# Mutating a minibinder against Helicobacter shikimate kinase

The starting design is a 70-residue, three-helix minibinder set against shikimate kinase from Helicobacter. All structures and binding effects described here are computed, not measured.

Target sequence: MDNIILIGFMGSGKSTIAKLLATALNMPFIDSDTYIAKKEKSSVKDIFTYKGEAYFRHLESLFIESFSTQKGYIIATGGGMPIFNNVRGLGVCFYLQSDFDTITQRILKEATKENTRPLFDDISTAKALYNERIKIYENSCDYIIDSRQDTQAIVDRIISLLHTKPIHPQ

Starting design: MLTAEESRERYRQIRRYLRRQGRRRARRRGEGPAAAEATFRAGLALLDKYKGDAWALYARAVRKENRRRQ

Structure prediction before any mutation:
Amino acid sequence: MDNIILIGFMGSGKSTIAKLLATALNMPFIDSDTYIAKKEKSSVKDIFTYKGEAYFRHLESLFIESFSTQKGYIIATGGGMPIFNNVRGLGVCFYLQSDFDTITQRILKEATKENTRPLFDDISTAKALYNERIKIYENSCDYIIDSRQDTQAIVDRIISLLHTKPIHPQ
Amino acid sequence: MLTAEESRERYRQIRRYLRRQGRRRARRRGEGPAAAEATFRAGLALLDKYKGDAWALYARAVRKENRRRQ
């Protein structure tokens, strides 16, 4: 089975859906950011801080190169990977799409686990980034999935699409 | 695309931005320094949770603020 690739903006549920798919399909799950951080022995934040963004994007290109020759993985990508790299060679790509307000609410709800909400006051800046990225995600995927649905419905939809003849990824 | 040195400066700018926003929220709500610090820490936790995406968001916010000061 080809690799199954999940792309989308932060807060779209990529890792949650990837883990559920991994269980349902009995396939190994990889989060690209976690993989890169483990291989670098450094957090993504520290890579950005001490080695720079360009270096991290290069590590993403190496990840893509490595996994494009492999099969049978479920891969949740960092939100920037499809923006700065071509992910079409990785496998069958699903864009977990949601509207900006739903994504914002999800981010804020998860962050309150520490009894303090992070400041998300620059909504116009966040919306501009979102609007810029959705165009690229739409052009990078084989299928668009509405992520506002129940998580099991999303998993079932993806599995259903995988049983059809796949579009050859770029 | 930032060099390693520029990225370190950008991170310092992100931290200053997050501290300033935390203090601003605390003042708007009539809250003290502990609340401002908690808001700042929640903002840093977003970098841990959402990694490069949170970085991109905060970097854009900092660039916007830097342009306004010019």

The binder's first helix meets target Thr49 and Asp121. Its second lies against target Lys45, Ile107 and Glu110, and its third runs along target Thr125 and Leu129, flanked by salt bridges.

## p.Thr39Asp and p.Tyr50Asn

Binder Thr39 grazes the target, while Tyr50 rests against target Met10 and Ile107 and hydrogen-bonds to Glu110. What happens with aspartate and asparagine in their places?

The pair is predicted to be strongly deleterious, with no reliable pose. Asparagine probably cannot match tyrosine's reach, though either mutation could be responsible.

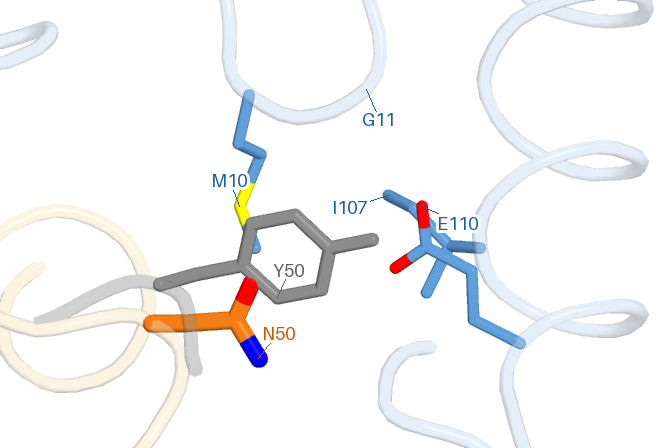
p.Tyr50Asn with target Met10, Gly11, Ile107 and Glu110 (old side chain gray, new one orange, target blue). Only one of the repeated predictions is pictured each time, with dashes for its possible hydrogen bonds; the text follows the consensus of the predictions, so the two can differ.

## p.Leu2Asp and p.Leu47Phe

What if binder Leu2, skimming target Gly52 to Ala54, becomes aspartate, and Leu47, against target Lys45, becomes phenylalanine?

This candidate comes out ahead in the prediction and becomes the best design so far. Both positions keep their partners, so their contacts do not explain the gain. Elsewhere, binder Ser7 gains a hydrogen bond to the backbone of target Phe48.

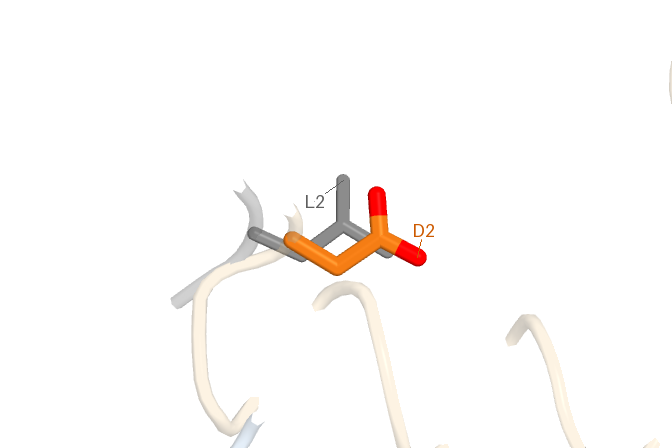
p.Leu2Asp, with no target residue near enough to draw.

## p.Ala4Pro and p.Glu31Leu

Binder Ala4 touches target Lys51, while loop residue Glu31 has no lasting target contact. How do proline and leucine fare?

They are predicted to be beneficial and are carried forward. Pro4 only brushes the target and Leu31 stays clear, but binder Asp53 gains a hydrogen bond to target Gly80's backbone. Proline may suit the start of the first helix.

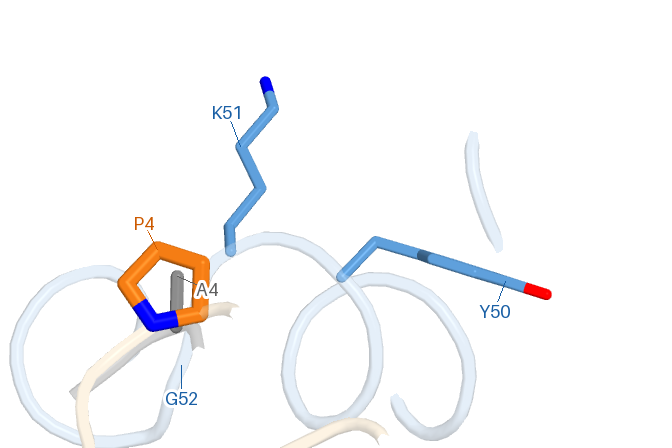
p.Ala4Pro with target Tyr50, Lys51 and Gly52.

## p.Arg25Asn and p.Asp53Phe

Binder Arg25 and Asp53 form salt bridges with target Asp121 and Arg133, respectively. What do asparagine and phenylalanine do there?

The candidate falls far behind in the prediction. Asn25 bonds to target Asn115's backbone, and Phe53 meets target Phe9, Met10 and Leu129. The new packing apparently cannot repay the lost charge pairs.

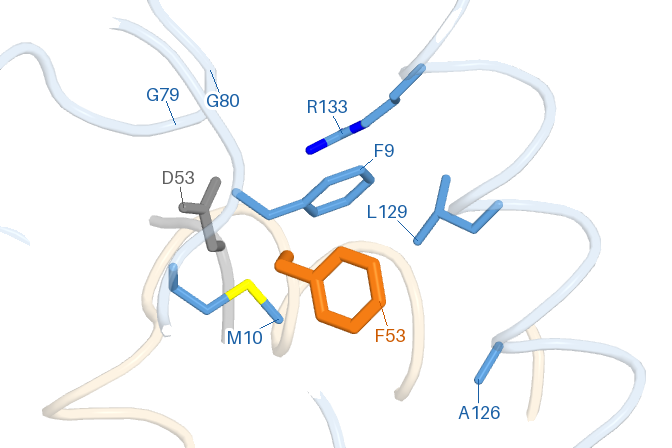
p.Asp53Phe with target Phe9, Met10, Leu129 and Arg133.

## p.Leu46Phe and p.Ala54Thr

What if binder Leu46, against target Ile107, becomes phenylalanine, and Ala54, just reaching target Met10, becomes threonine?

The predicted effect is strongly deleterious. Phe46 adds contacts with target Pro118 and Phe120, but binder Tyr50 loses target Ile107. The bulkier residue may displace a useful neighbor.

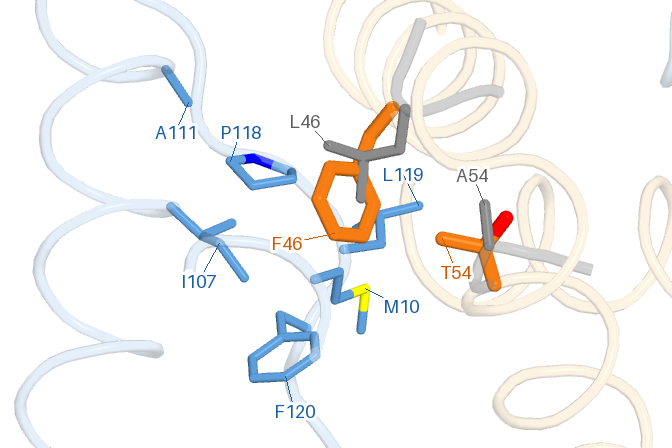
p.Leu46Phe and p.Ala54Thr with target Met10, Ile107, Pro118 and Phe120.

## p.Arg8Tyr and p.Lys64Asn

Binder Arg8 lies against target Thr49 and Tyr50, while Lys64 pairs with target Asp122 and bonds to Ser124. How do tyrosine and asparagine compare?

They are predicted to be neutral and are not kept. Tyr8 preserves the packing and a backbone hydrogen bond to target Thr49, which needs no particular side chain. Asn64 bonds to target Thr125, perhaps offsetting the lost salt bridge.

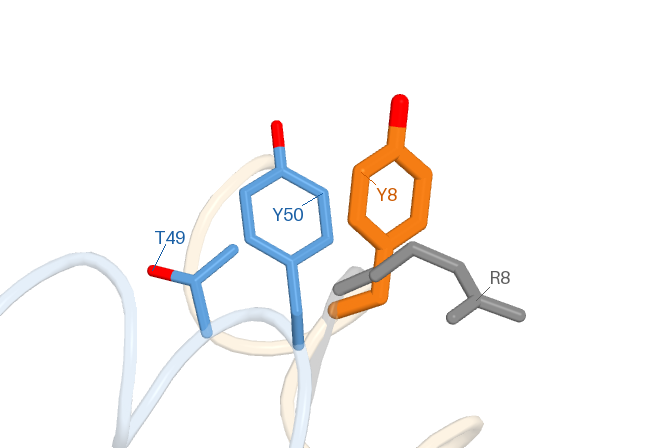
p.Arg8Tyr with target Thr49 and Tyr50.

## p.Lys51Glu and p.Leu57Met

Binder Lys51 reaches from a loop to target Asp33 and Val44, and Leu57 touches target Phe120 and Ala126. What follows from glutamate and methionine?

The prediction puts this candidate far behind. Glu51 bonds to the target backbone at Val44 and Lys45, and Met57 trades target Phe120 for Met10. A negative charge near target Asp33 is a plausible cost.

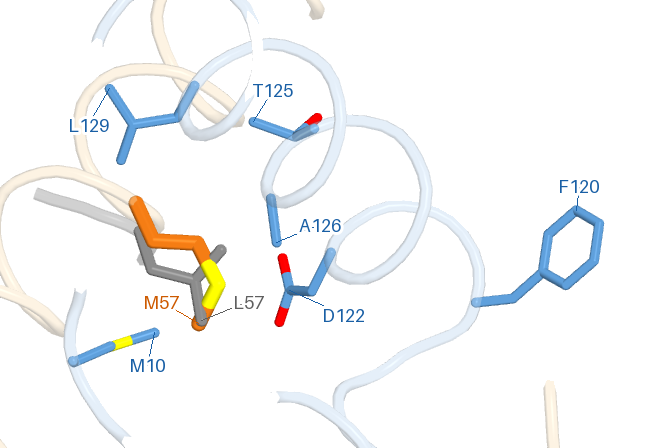
p.Leu57Met with target Met10, Phe120 and Ala126.

## p.Arg25Leu and p.Ala56Leu

What if leucine replaces both binder Arg25, paired with target Asp121, and Ala56, which grazes target Leu129 and Arg133?

The mutations are predicted to be strongly deleterious, and no dependable pose emerges. Losing the salt bridge or crowding the third helix could explain it.

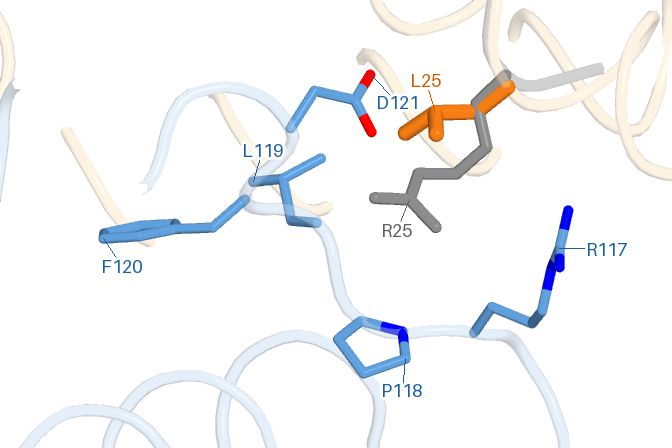
p.Arg25Leu, overlaid on the earlier pose, with target Arg117, Leu119 and Asp121.

## p.Asp53Ile and p.Ala56Met

Binder Asp53 engages target Arg133 and the backbone of Gly79 and Gly80, with Ala56 lightly touching the same arginine. How do isoleucine and methionine fare?

They come out far behind in the prediction, without a settled pose. As with phenylalanine, a nonpolar residue at position 53 probably leaves the arginine unpaired, though neither was tried alone.

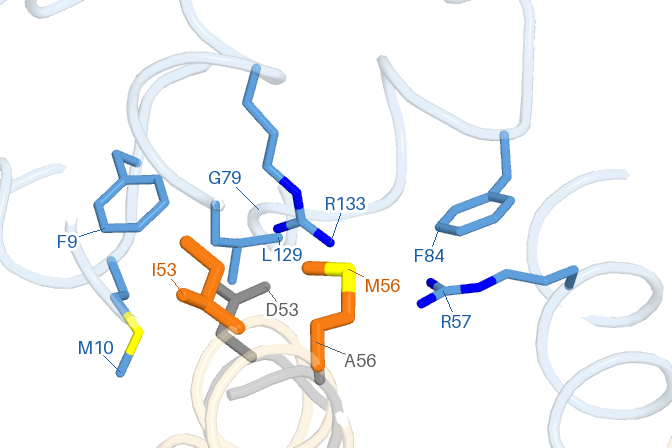
p.Asp53Ile and p.Ala56Met, overlaid on the earlier pose, with target Met10, Gly79, Leu129 and Arg133.

## p.Pro4Leu and p.Leu57Tyr

What happens when binder Pro4, brushing target Thr49 to Lys51, becomes leucine, and Leu57, against target Phe120 and Ala126, becomes tyrosine?

The pair is predicted to be deleterious. Leu4 meets target Lys51, and Tyr57 bonds to the target backbone at Asp121 and Asp122. However, binder Ser7 and Arg8 lose their hydrogen bonds to the target backbone, which may matter more.

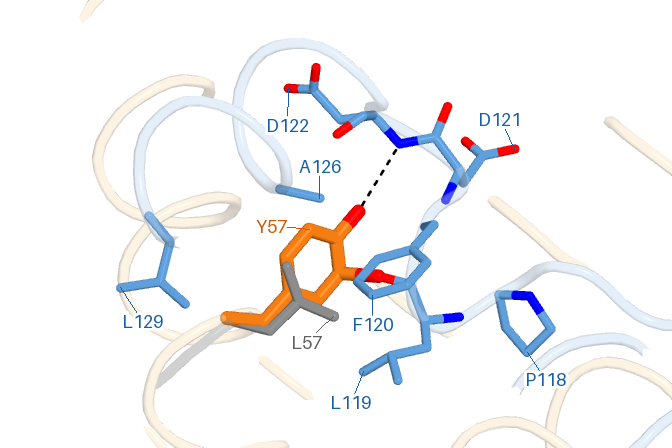
p.Leu57Tyr with target Phe120, Asp121, Asp122 and Ala126.

## p.Met1Tyr and p.Arg29Trp

Binder Met1 rests on target Glu53 and Ala54, while Arg29 has no regular target partner. What do tyrosine and tryptophan bring?

This candidate lands far behind in the prediction. Tyr1 loses steady contact, and Trp29 meets a different target patch, including Tyr35, Ile36 and Phe63. An exposed aromatic ring may encourage a competing pose.

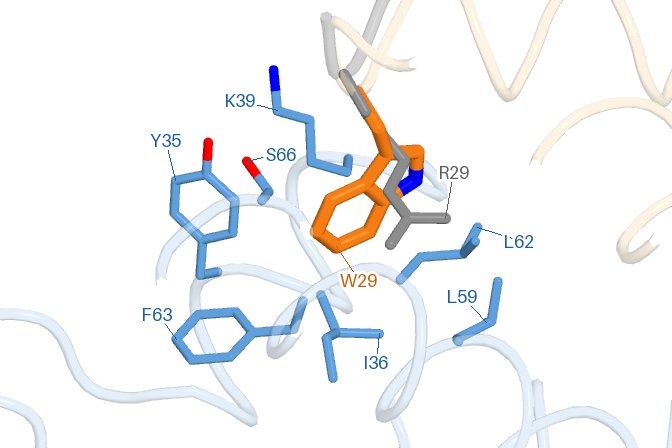
p.Arg29Trp, with the old binder overlaid on the new pose, beside target Tyr35, Ile36 and Phe63.

## p.Phe47Tyr and p.Tyr50Phe

What if binder Phe47, against target Lys45, gains a hydroxyl, while Tyr50 gives up the one bonded to target Glu110?

The exchange is predicted to be strongly deleterious. Both rings keep their packing, but that hydrogen bond disappears and the first helix loses some contacts. The Tyr50 hydroxyl may be important, although Tyr47 could share the blame.

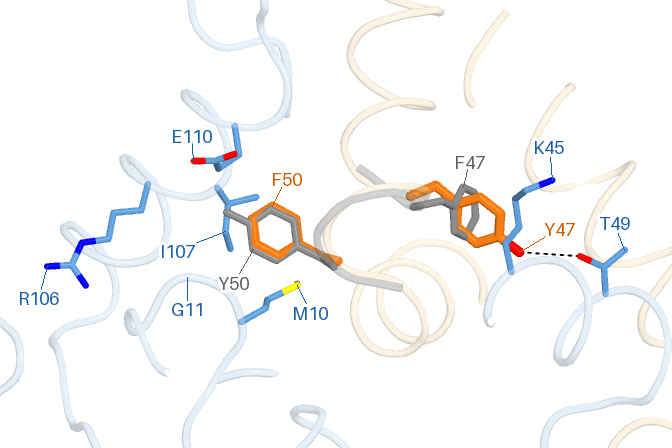
p.Tyr50Phe and p.Phe47Tyr with target Met10, Lys45, Ile107 and Glu110.

## p.Arg28Val and p.Lys49His

Binder Arg28 pairs with target Asp121, and Lys49 with target Glu110. How do valine and histidine compare?

They finish far behind in the prediction, with the binder's placement uncertain. Valine is uncharged and histidine mostly so, which probably removes both salt bridges.

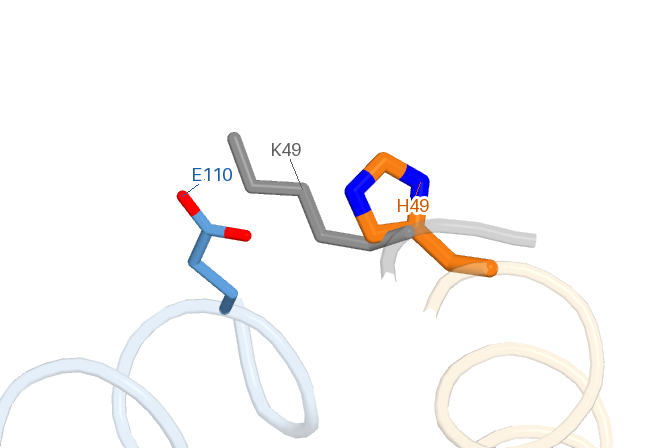
p.Lys49His, overlaid on the earlier pose, with target Glu110.

## p.Tyr17Phe and p.Phe47His

What if binder Tyr17, just reaching target Asp122, becomes phenylalanine, and Phe47, against target Lys45, becomes histidine?

The prediction is strongly deleterious, with no convincing pose. Histidine, like tyrosine, may suit the lysine's hydrocarbon stem less well than phenylalanine, but its effect is not isolated.

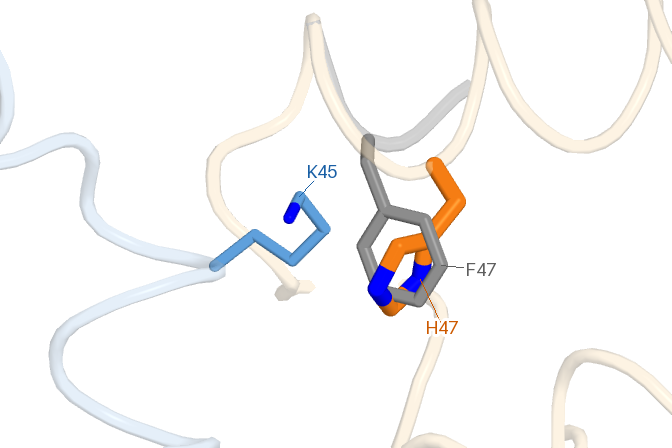
p.Phe47His, overlaid on the earlier pose, with target Lys45.

## p.Thr39Ile and p.Lys51Met

Binder Thr39 now touches target Leu119, and Lys51 lies by target Asp33 and Val44. What do isoleucine and methionine do?

The candidate comes out far behind in the prediction and has no reliable pose. Like glutamate earlier, methionine removes a positive charge that may complement target Asp33.

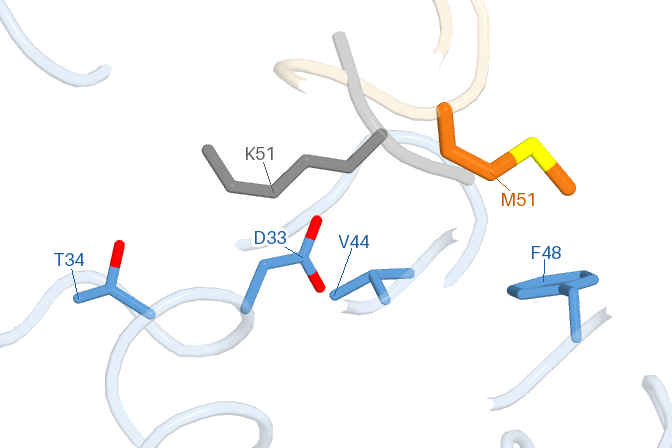
p.Lys51Met, overlaid on the earlier pose, with target Asp33, Thr34, Val44 and Phe48.

## p.Gly22Ala and p.Thr39Ser

What if binder Gly22, without a steady target contact, becomes alanine, and Thr39, against target Leu119, becomes serine?

The pair is predicted to be beneficial and joins the best design so far. Ser39 grazes target Asn115, and binder Leu46 gains target Thr116 and Leu119, though binder Asp53 loses its bonds to target Gly79 and Gly80. Ala22 stays off the interface and may stabilize its helix, while the smaller serine may allow repacking.

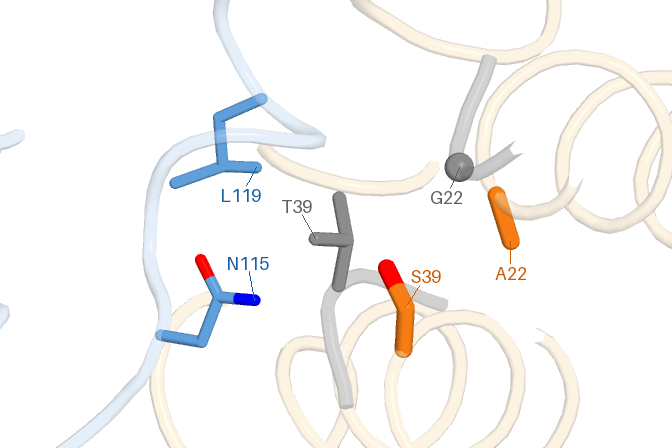
p.Thr39Ser and p.Gly22Ala with target Asn115 and Leu119.

## p.Leu46Arg and p.Arg60Asn

Binder Leu46 touches target Thr116, Pro118 and Leu119, while Arg60 lies along target Thr125 and Leu129 and pairs with Glu132. How do arginine and asparagine fare?

They come out behind in the prediction. Arg46 meets target Ala111 and Leu119, while Asn60 hardly reaches the surface. Reduced packing and the missing salt bridge are likely costs.

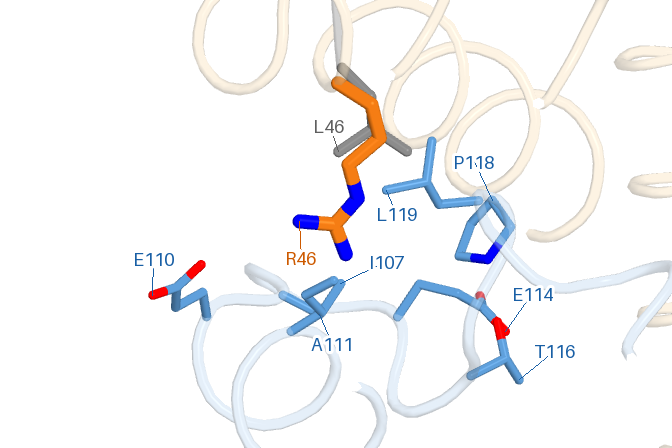
p.Leu46Arg with target Ala111, Thr116, Pro118 and Leu119.

## p.Ala54Phe and p.Arg60Trp

What if binder Ala54, skimming target Leu119, becomes phenylalanine, and Arg60, paired with target Glu132, becomes tryptophan?

The combination is predicted to be strongly deleterious, leaving the pose unresolved. The large rings may crowd the interface, and tryptophan cannot form the salt bridge.

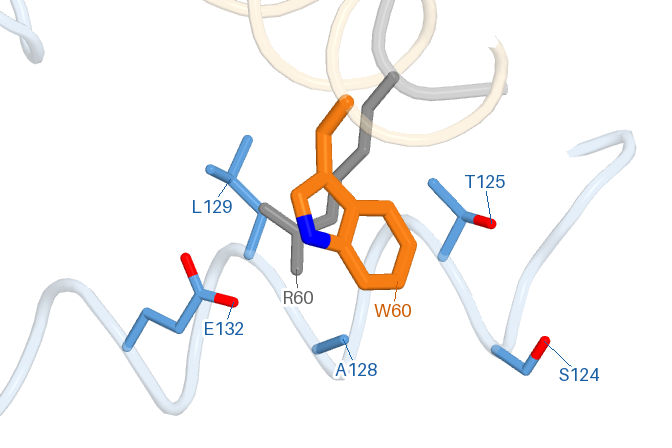
p.Arg60Trp, overlaid on the earlier pose, with target Thr125, Leu129 and Glu132.

## The resulting design

The best design overall carries p.Leu2Asp, p.Ala4Pro, p.Gly22Ala, p.Glu31Leu, p.Thr39Ser and p.Leu47Phe. It comes out far ahead of the start in the prediction, with a confidently modelled interface.

Final sequence: MDTPEESRERYRQIRRYLRRQARRRARRRGLGPAAAEASFRAGLALFDKYKGDAWALYARAVRKENRRRQ

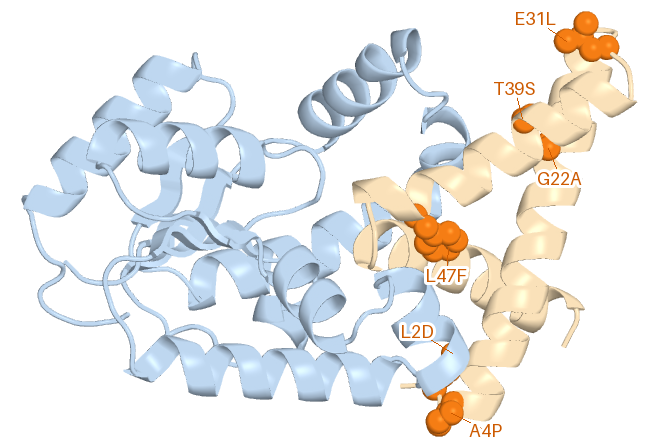
The final complex, with the target pale blue, the binder pale orange and the changed side chains as orange spheres.

## What does this target want from a binder?

The predictions favor complementary charges: binder Asp53 facing target Arg133, and positive side chains at binder positions 25, 49, 51 and 60 facing target Asp121, Glu110, Asp33 and Glu132, respectively. For packing, they favor leucine at binder positions 46 and 57, phenylalanine at 47, and tyrosine at 50, whose hydroxyl reaches target Glu110. Binder Ser7, Arg8, Tyr11 and Trp55 hold the target around Phe48 and Thr49.

The predicted gains come with modest mutations around this core. They argue against removing core charges, enlarging binder Ala54 or Ala56, or exposing a large aromatic ring at binder position 29. Because every candidate pairs two mutations, each single-position preference remains an inference.